# Reading a nanobody interface with PhoU, one swap at a time

The target is the phosphate transport system regulatory protein PhoU, from Spirochaetia.

Target sequence: MIQKQLDELKEHVSLMARRAEAILDMALETLEKREETLFQKTVSMDRELNAMEIQMDEKCMRLLALQEPFALDFRYIFSAIKTTRDLERIGDESKTIARWSLRLPGGQVSEDLRELASKAREALKEAAQALVNSDLDAANKVLQLELEVDAIEEKILEVSTDISLALIVRAMERIGDLSTNIAENVIFSVKAQDIRHST

Starting nanobody, numbered sequentially rather than by an antibody scheme: QVQLVESGGGLVQAGGSLRLSCAASGFIPNIIFTGWYRQAPGKQRELVAAISGQGTIEYADFVKGRFTISRGNAKNTVYLQMNSLSVEDTAVYYCATLVNDPQTLNLIDYWGQGTQVTVSS

Co-folded model of the target and the binder:
């Protein structure tokens, strides 16, 4: 019974990760097309992600209060709470990207901004892959991508005074940073036990 | 050149307390986690507690709330507060830190030499 409940938590986390990816995709489409309807879709999808987080919190609290979980089960429940909070924050940052895209001065999205968006999106993809499959290679890719996201953000902000652009760029960097948090938690969960067996 | 140095071990009576410290000899960038491990004679090495760079904490089942892992203000020191010690806690305690090496992007683990904890009845 407890293993079935833990499996349901894992599936919920996986669904939230896929939703976070979809929200970012919608926000990046909003950045390119500058359409109010795409922003409103992003908001709607983010509201659903927020509801999924609340459902996850309720499940975790009920399990902690009504059962006597072993320390291992307790650890996973707290890890799931932290991960779903990070995923919800990624949804919020995606909404920020979409919101400020509508106010960005006219003209093309710069090459640097497209590259930043591409790297942040790839970081989230690899973080989701790491989370769902306990994939250490994907997790390590997130750590590398974060360095690139930081460098591109710094480059853009160094030469720009536009408030809308600054908010968009910072939101992309925060998505990279949140993806790093997810990846590091995957590494922690796998490697903390694994290195005890080093001969 | 990073070296981990454990301290705080020693002889203590059952029911007593010890506080172990793990300090790094230099700056360690990109720490993913630091953990305490122990090995009793004739036993395999086992995880006691670990703390991630983000503050997530894991305890082994046998800890049962008796031990607390924490990070010092300088973030280069990790502590293990051990209360209500019993004879079964007698072991060599090792500190280990896993890092993401920024130059190679490989995960590298560093280990200390260990500190003896002996609990007498």
């Amino acid at each position: 019974m407890i293993q079935k409940q833990l499996d349901e938590l894992k599936e919920h986390v996986s669904l939230m990760a896929r939703r976070a990816e979809a929200i970012l995709d919608m926000a990046l489409e909003t950045l390119e097309k500058r359409e109010e309807t795409l922003f409103q879709k992003t908001v709607s999808m983010d509201r659903e992600l927020n509801a999924m987080e609340i459902q996850m919190d309720e499940k975790c609290m009920r399990l902690l209060a009504l059962q006597e979980p072993f320390a291992l089960d307790f650890r996973y429940i707290f890890s799931a709470i932290k991960t779903t909070r990070d995923l919800e924050r990624i949804g919020d940052e995606s909404k920020t990207i979409a919101r400020w895209s509508l106010r960005l001065p006219g003209g093309q999205v710069s090459e640097d901004l497209r590259e930043l968006a591409s790297k942040a999106r790839e970081a989230l993809k690899e973080a989701a892959q790491a989370l769902v499959n306990s994939d250490l290679d994907a997790a390590n890719k997130v750590l590398q991508l974060e360095l690139e996201v930081d460098a591109i953000e710094e480059k853009i902000l160094e030469v720009s005074t536009d408030i809308s652009l600054a908010l968009i760029v910072r939101a992309m960097e925060r998505i990279g940073d949140l993806s790093t948090n997810i990846a590091e938690n995957v590494i922690f969960s796998v490697k903390a036990q694994d290195i005890r067996h080093s001969t | 050149q990073v070296q981990l140095v454990e301290s705080g071990g020693g002889l203590v009576q059952a029911g007593g307390s010890l506080r172990l410290s793990c300090a790094a000899s230099g700056f360690i960038p990109n720490i993913i986690f630091t953990g305490w491990y122990r090995q009793a004679p004739g036993k395999q090495r086992e995880l006691v507690a670990a703390i991630s760079g983000q503050g997530t904490i894991e305890y082994a089942d046998f800890v049962k709330g008796r031990f607390t892992i924490s990070r010092g203000n300088a973030k280069n020191t990790v502590y293990l507060q051990m209360n209500s010690l019993s004879v079964e806690d007698t072991a060599v305690y090792y500190c280990a830190t896993l890092v993401n090496d920024p130059q190679t992007l490989n995960l590298i683990d560093y280990w200390g030499q260990g500190t003896q904890v002996t609990v007498s009845s």

Every structure and binding verdict here is predicted, and none has been measured.

## The face around the target's Phe188

Is F33W expected to keep, gain or lose binding? The nanobody's Phe33, in CDR1, rests against the target's Phe188, Lys191, Ala192 and Ile195.

It is likely to lose a great deal. No reliable complex emerges, perhaps because the larger ring does not fit. The starting design remains the parent, the best design so far and the basis for the next candidate.

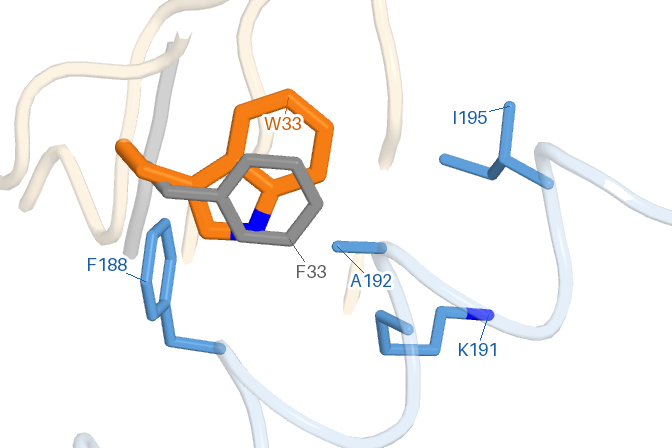
F33W, with the old side chain in gray, the new one in orange, and the target's Phe188, Lys191, Ala192 and Ile195 in blue. Only one of the repeated predictions is pictured each time, with dashes for its possible hydrogen bonds; the text goes by what most predictions agree on, which may be fewer bonds.

Does A50E, which replaces a CDR2 alanine touching the target's Phe188, bind more tightly than the parent?

No, far less tightly, by prediction. The candidate cannot be placed with confidence, plausibly because glutamate brings bulk and charge to a snug, nonpolar spot.

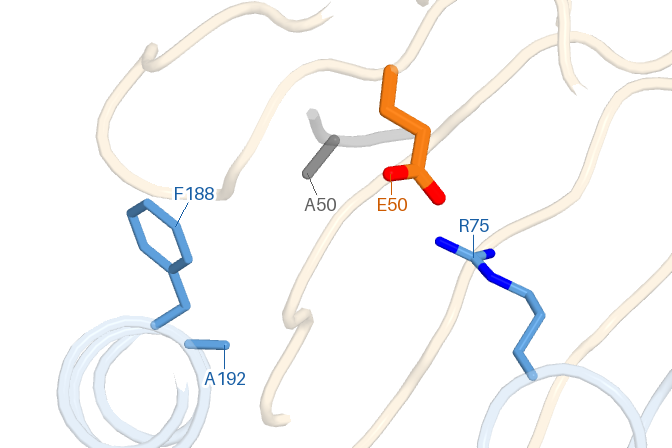
A50E beside the target's Arg75, Phe188 and Ala192.

Does F33R reduce binding? It replaces the ring that meets the target's Phe188, Lys191, Ala192 and Ile195.

Yes, predicted binding drops sharply, with no dependable pose to inspect. A flexible, charged chain is probably a poor substitute for phenylalanine on this largely hydrophobic patch.

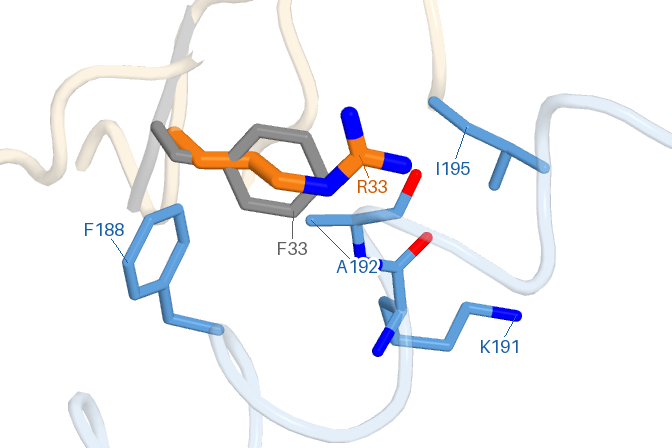
F33R laid onto the parent's pose, with the target's Phe188, Lys191, Ala192 and Ile195.

What is the effect of T56L, at a CDR2 threonine that leans on the target's Phe188?

It is strongly favourable: modelled binding improves greatly. Leu56 keeps that contact and also reaches the target's Ser79, Lys82 and Asn185, while the nanobody's Gln54 gains a hydrogen bond to Asn185. The longer nonpolar side chain seems to fill space against the target's helices. This candidate becomes the parent.

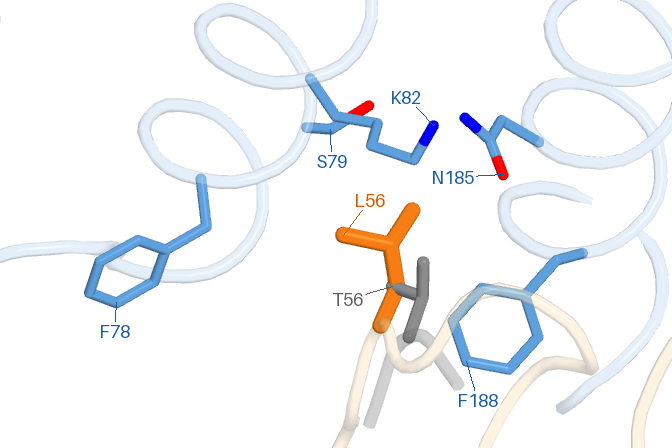
T56L among the target's Phe78, Ser79, Lys82, Asn185 and Phe188.

## Beside the target's Ile187

Should we expect L107Y to keep, gain or lose binding? Leu107, in CDR3, touches the target's Ile187.

It is likely to keep about the same binding. Tyr107 adds contact with the target's Lys191, and the nanobody's Asn100 gains a hydrogen bond to the target's Asn140, but Gln54 loses its bond to the target's Asn185. These changes may cancel out, and the parent keeps leucine.

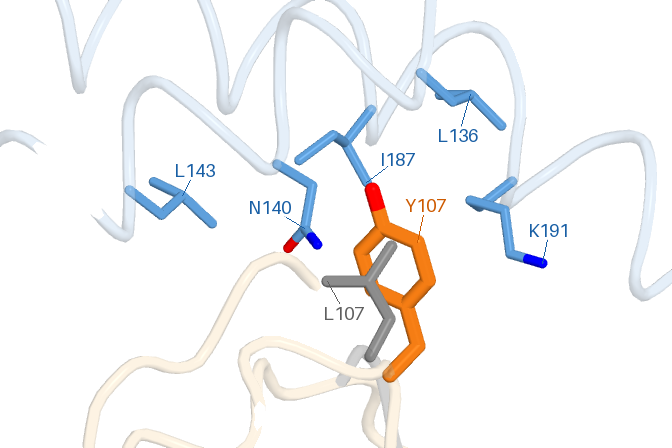
L107Y with the target's Asn140, Leu143, Ile187 and Lys191.

Does I32V tighten binding? In the parent, this CDR1 isoleucine lies against the target's Glu184 and Ile187.

No, binding is predicted to weaken. Valine touches the same residues, so the contacts alone do not explain the loss, though a shorter side chain may fit less closely.

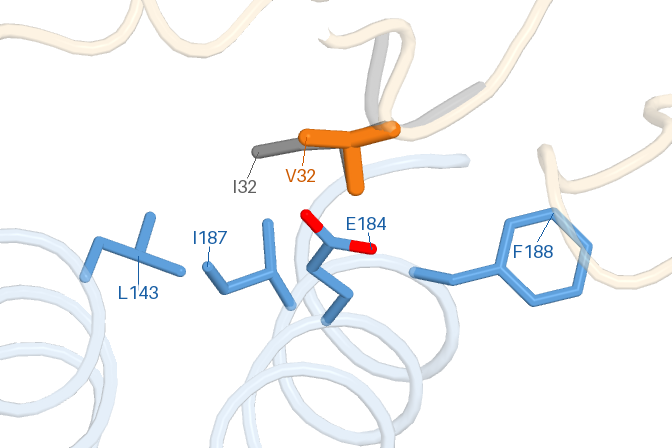
I32V near the target's Leu143, Glu184, Ile187 and Phe188.

## CDR2 and its neighbours on the target

Does Q54R reduce binding? The nanobody's Gln54 sits against the target's Asn181, hydrogen bonding to that residue's backbone and to Asn185.

Yes, it reduces computed binding. Arg54 forms a salt bridge with the target's Asp86 and a hydrogen bond to Asn181, but glutamine's original bonds disappear and contacts shift elsewhere. The new charge pair apparently does not repay what is lost.

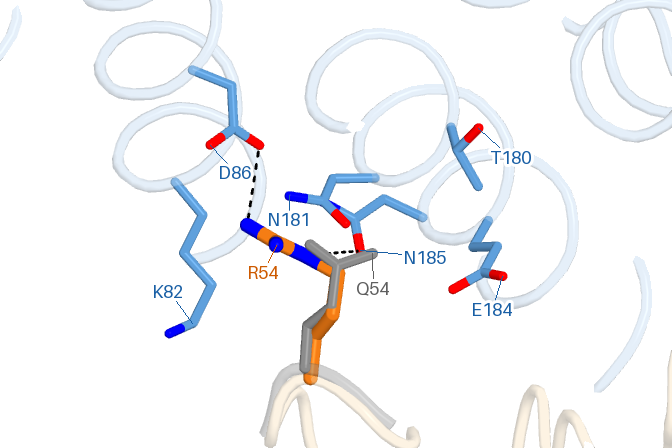
Q54R with the target's Lys82, Asp86, Asn181, Glu184 and Asn185.

How does E58Y affect binding? The nanobody's Glu58 lies along the target's Arg75 and forms a salt bridge with it.

Unfavourably: predicted binding suffers. Tyr58 still touches Arg75 and hydrogen bonds to the target's Gln193. The salt bridge is gone, although the trouble may lie in accommodating a bulky ring.

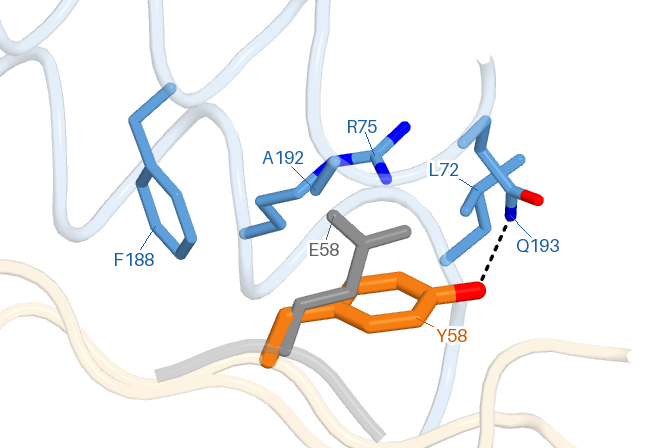
E58Y beside the target's Arg75, Phe188, Ala192 and Gln193.

Is G53R likely to keep, gain or lose binding? The nanobody's Gly53 has no consistent contact with the target.

It is likely to gain. Arg53 makes a salt bridge with the target's Glu184 and a hydrogen bond to Asn181, while neighbouring Gln54 gives up its bond to the target's Asn185. The benefit probably comes from putting a complementary charge at an unused position. This candidate, carrying T56L and G53R, is the new parent.

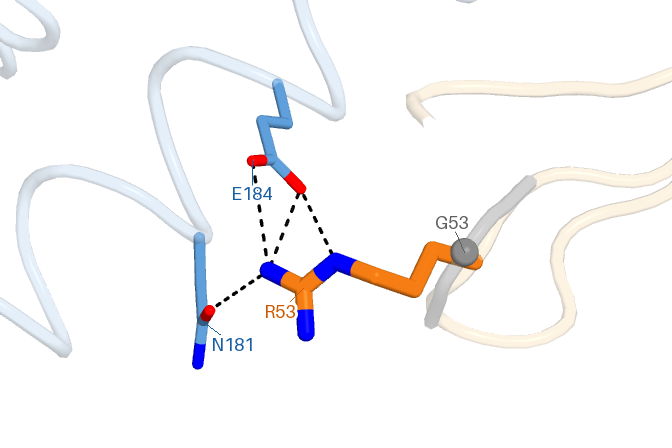
G53R with the target's Asn181 and Glu184.

Does A50W bind more tightly than this parent, whose Ala50 touches the target's Phe188?

No, it is expected to bind far less tightly, and no convincing complex forms. Since glutamate also fares badly here, lack of room is the simplest explanation.

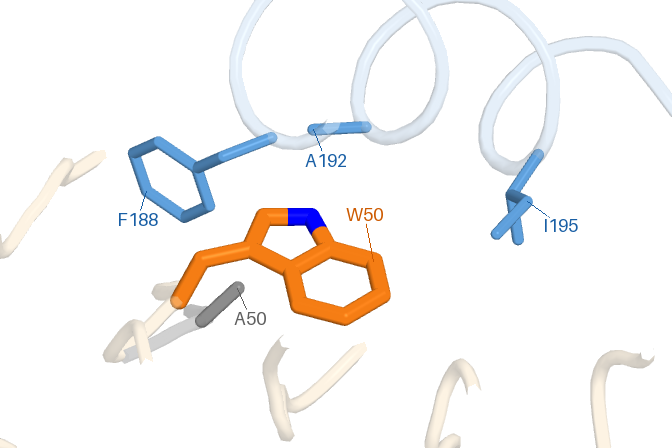
A50W near the target's Phe188, Ala192 and Ile195.

Does S52R, which replaces a nanobody serine lying against the target's Phe188, reduce binding?

Yes, the predicted loss is large. Arg52 retains that contact and hydrogen bonds to the target's Asn185, yet the nanobody's Leu47, Gln54 and Leu56 lose their packing against the target's Gln193, Asn181 and Phe78, respectively. The long side chain may wedge the surfaces apart.

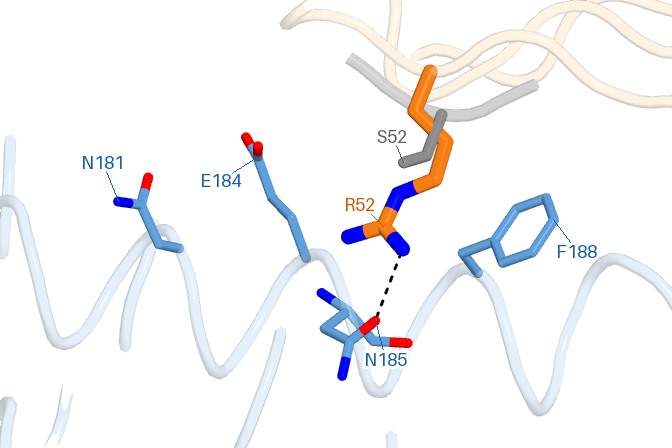
S52R among the target's Asn181, Glu184, Asn185 and Phe188.

What does E58R do to binding? In the current parent, Glu58 touches the target's Arg75 and Phe188 and hydrogen bonds to Gln193.

Modelled binding suffers badly, and the candidate has no trustworthy pose. A large, positive side chain next to the target's Arg75 probably brings both crowding and repulsion.

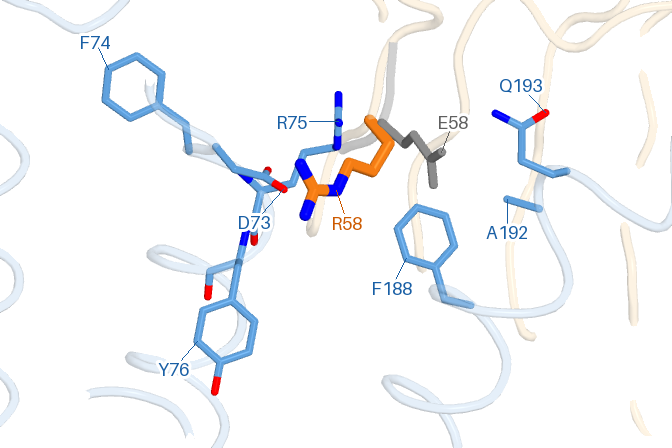
E58R laid onto the parent's pose, near the target's Arg75, Phe188, Ala192 and Gln193.

## CDR3 and the helix carrying the target's Leu143

Would N100F keep, gain or lose binding? The nanobody's Asn100 rests on the target's Leu143.

A gain is predicted. Phe100 spreads across the target's Leu143, Gln144 and Leu147. Nearby in CDR3, Pro102 now meets Leu147, and the backbone of Leu105 hydrogen bonds to the target's Asn140 and Gln144. The ring seems to cover a hydrophobic stretch of helix and settle the loop against it. N100F joins the parent.

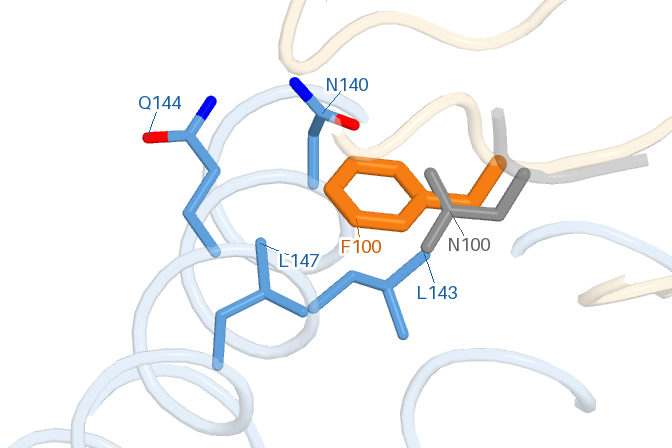
N100F with the target's Asn140, Leu143, Gln144 and Leu147.

## Around the target's Arg75 and Ile195

Does Y59V bind more tightly than the parent, whose CDR2 Tyr59 only grazes the target's Arg75?

No, about as tightly, by prediction. Val59 hydrogen bonds to Arg75 through its backbone, and the tyrosine ring appears to matter little for binding. The swap is not carried forward.

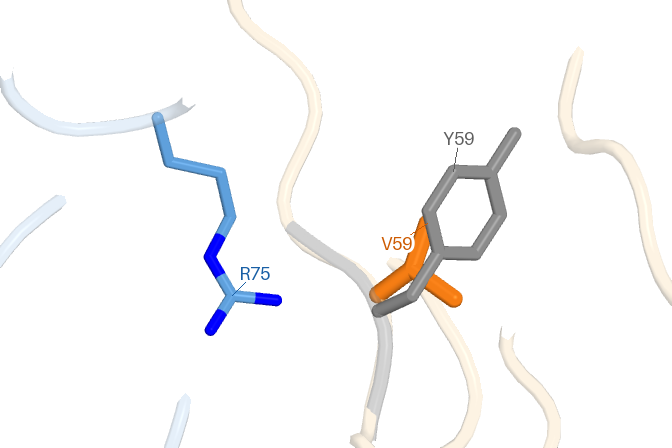
Y59V beside the target's Arg75.

Does E58L reduce binding? The parent's Glu58 touches the target's Arg75 and Phe188, with a salt bridge to Arg75 and a hydrogen bond to Gln193.

Yes, computed binding falls. Leu58 keeps the packing but neither polar interaction. Its branched, nonpolar bulk may sit awkwardly among these polar neighbours.

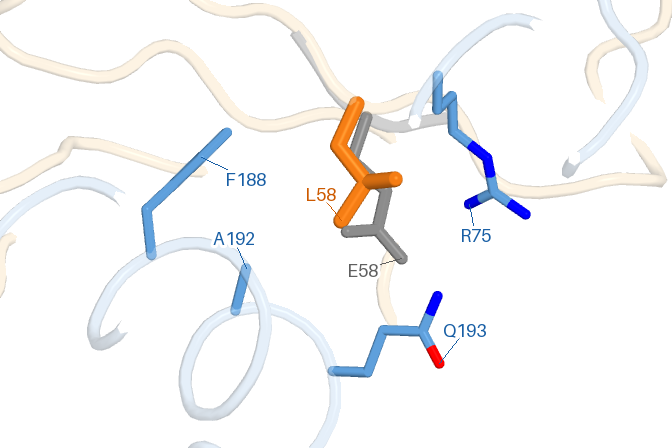
E58L with the target's Arg75, Phe188, Ala192 and Gln193.

What is the effect of E58A, which trims that same glutamate to a methyl group?

It is neutral: predicted binding is essentially unaltered, and the parent stays. Ala58 touches the target's Arg75 and Phe188 without the salt bridge or hydrogen bond. Those interactions therefore look dispensable, which points to bulk or shape as the problem with leucine and tyrosine.

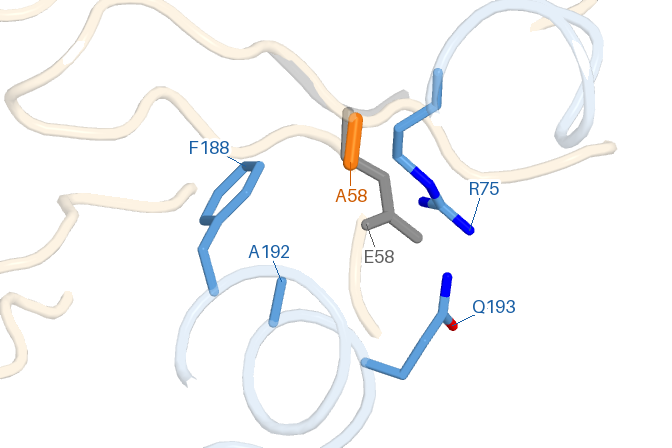
E58A with the target's Arg75, Phe188, Ala192 and Gln193.

Is T97V expected to keep, gain or lose binding? Thr97, in CDR3, just brushes the target's Ile195.

It is likely to keep it. Val97 makes no lasting contact with the target, so this similarly sized replacement probably changes little. The parent retains threonine.

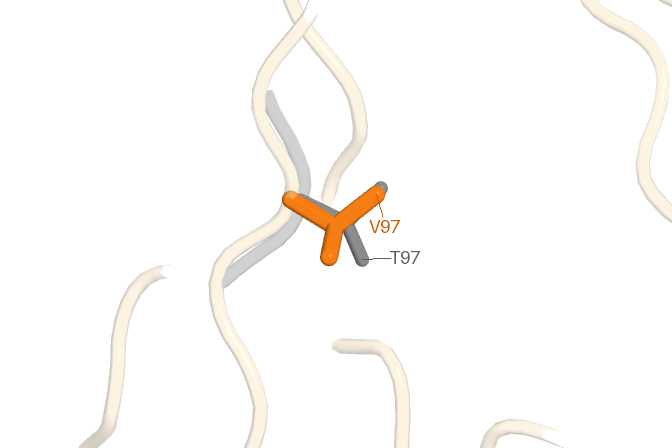
T97V, with no target residue close enough to be drawn.

Does F33R, made in the current parent, tighten binding? The nanobody's Phe33 still meets the target's Phe188, Lys191, Ala192 and Ile195.

No, modelled binding is far weaker. Arg33 keeps Phe188 and Ala192 but loses Lys191 and Ile195. In the framework, Tyr37 loses its hydrogen bond to the target's Ala192 backbone and Leu47 parts from the target's Gln193, while Gln54 in CDR2 rearranges its bonds. Gains elsewhere apparently cannot make up for the missing ring.

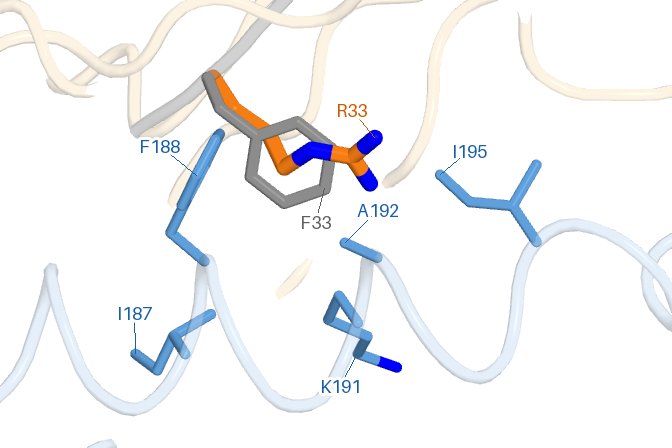
F33R among the target's Ile187, Phe188, Lys191, Ala192 and Ile195.

## The whole interface

The best design combines G53R, T56L and N100F, and is predicted to bind far better than the starting nanobody.

Final sequence: QVQLVESGGGLVQAGGSLRLSCAASGFIPNIIFTGWYRQAPGKQRELVAAISRQGLIEYADFVKGRFTISRGNAKNTVYLQMNSLSVEDTAVYYCATLVFDPQTLNLIDYWGQGTQVTVSS

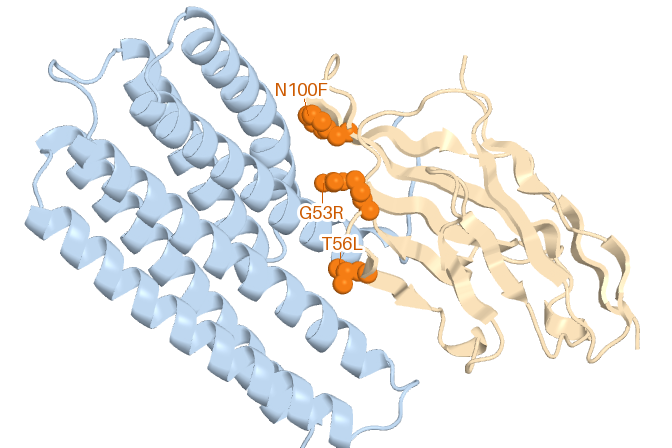
The final complex, with the target in pale blue, the nanobody in pale orange and the side chains that differ from the start as orange spheres.

The predictions favour a binder that fits closely around PhoU's Phe188. On the nanobody, that means phenylalanine at 33, small residues at 50 and 52, and leucine at 56, with isoleucine preferred to valine at nearby 32. Further out, they favour an aromatic ring at 100 over the target's Leu143 and Leu147, arginine at 53 opposite the target's Glu184, and a hydrogen-bonding glutamine at 54. Position 58 accepts glutamate or alanine, and 59, 97 and 107 tolerate the swaps tried.

They disfavour tryptophan or arginine at 33, large side chains at 50 and 52, arginine at 54, and tyrosine, leucine or arginine at 58. Against this target, a larger side chain is expected to help where it reaches unused, complementary surface while leaving the fit around Phe188 intact.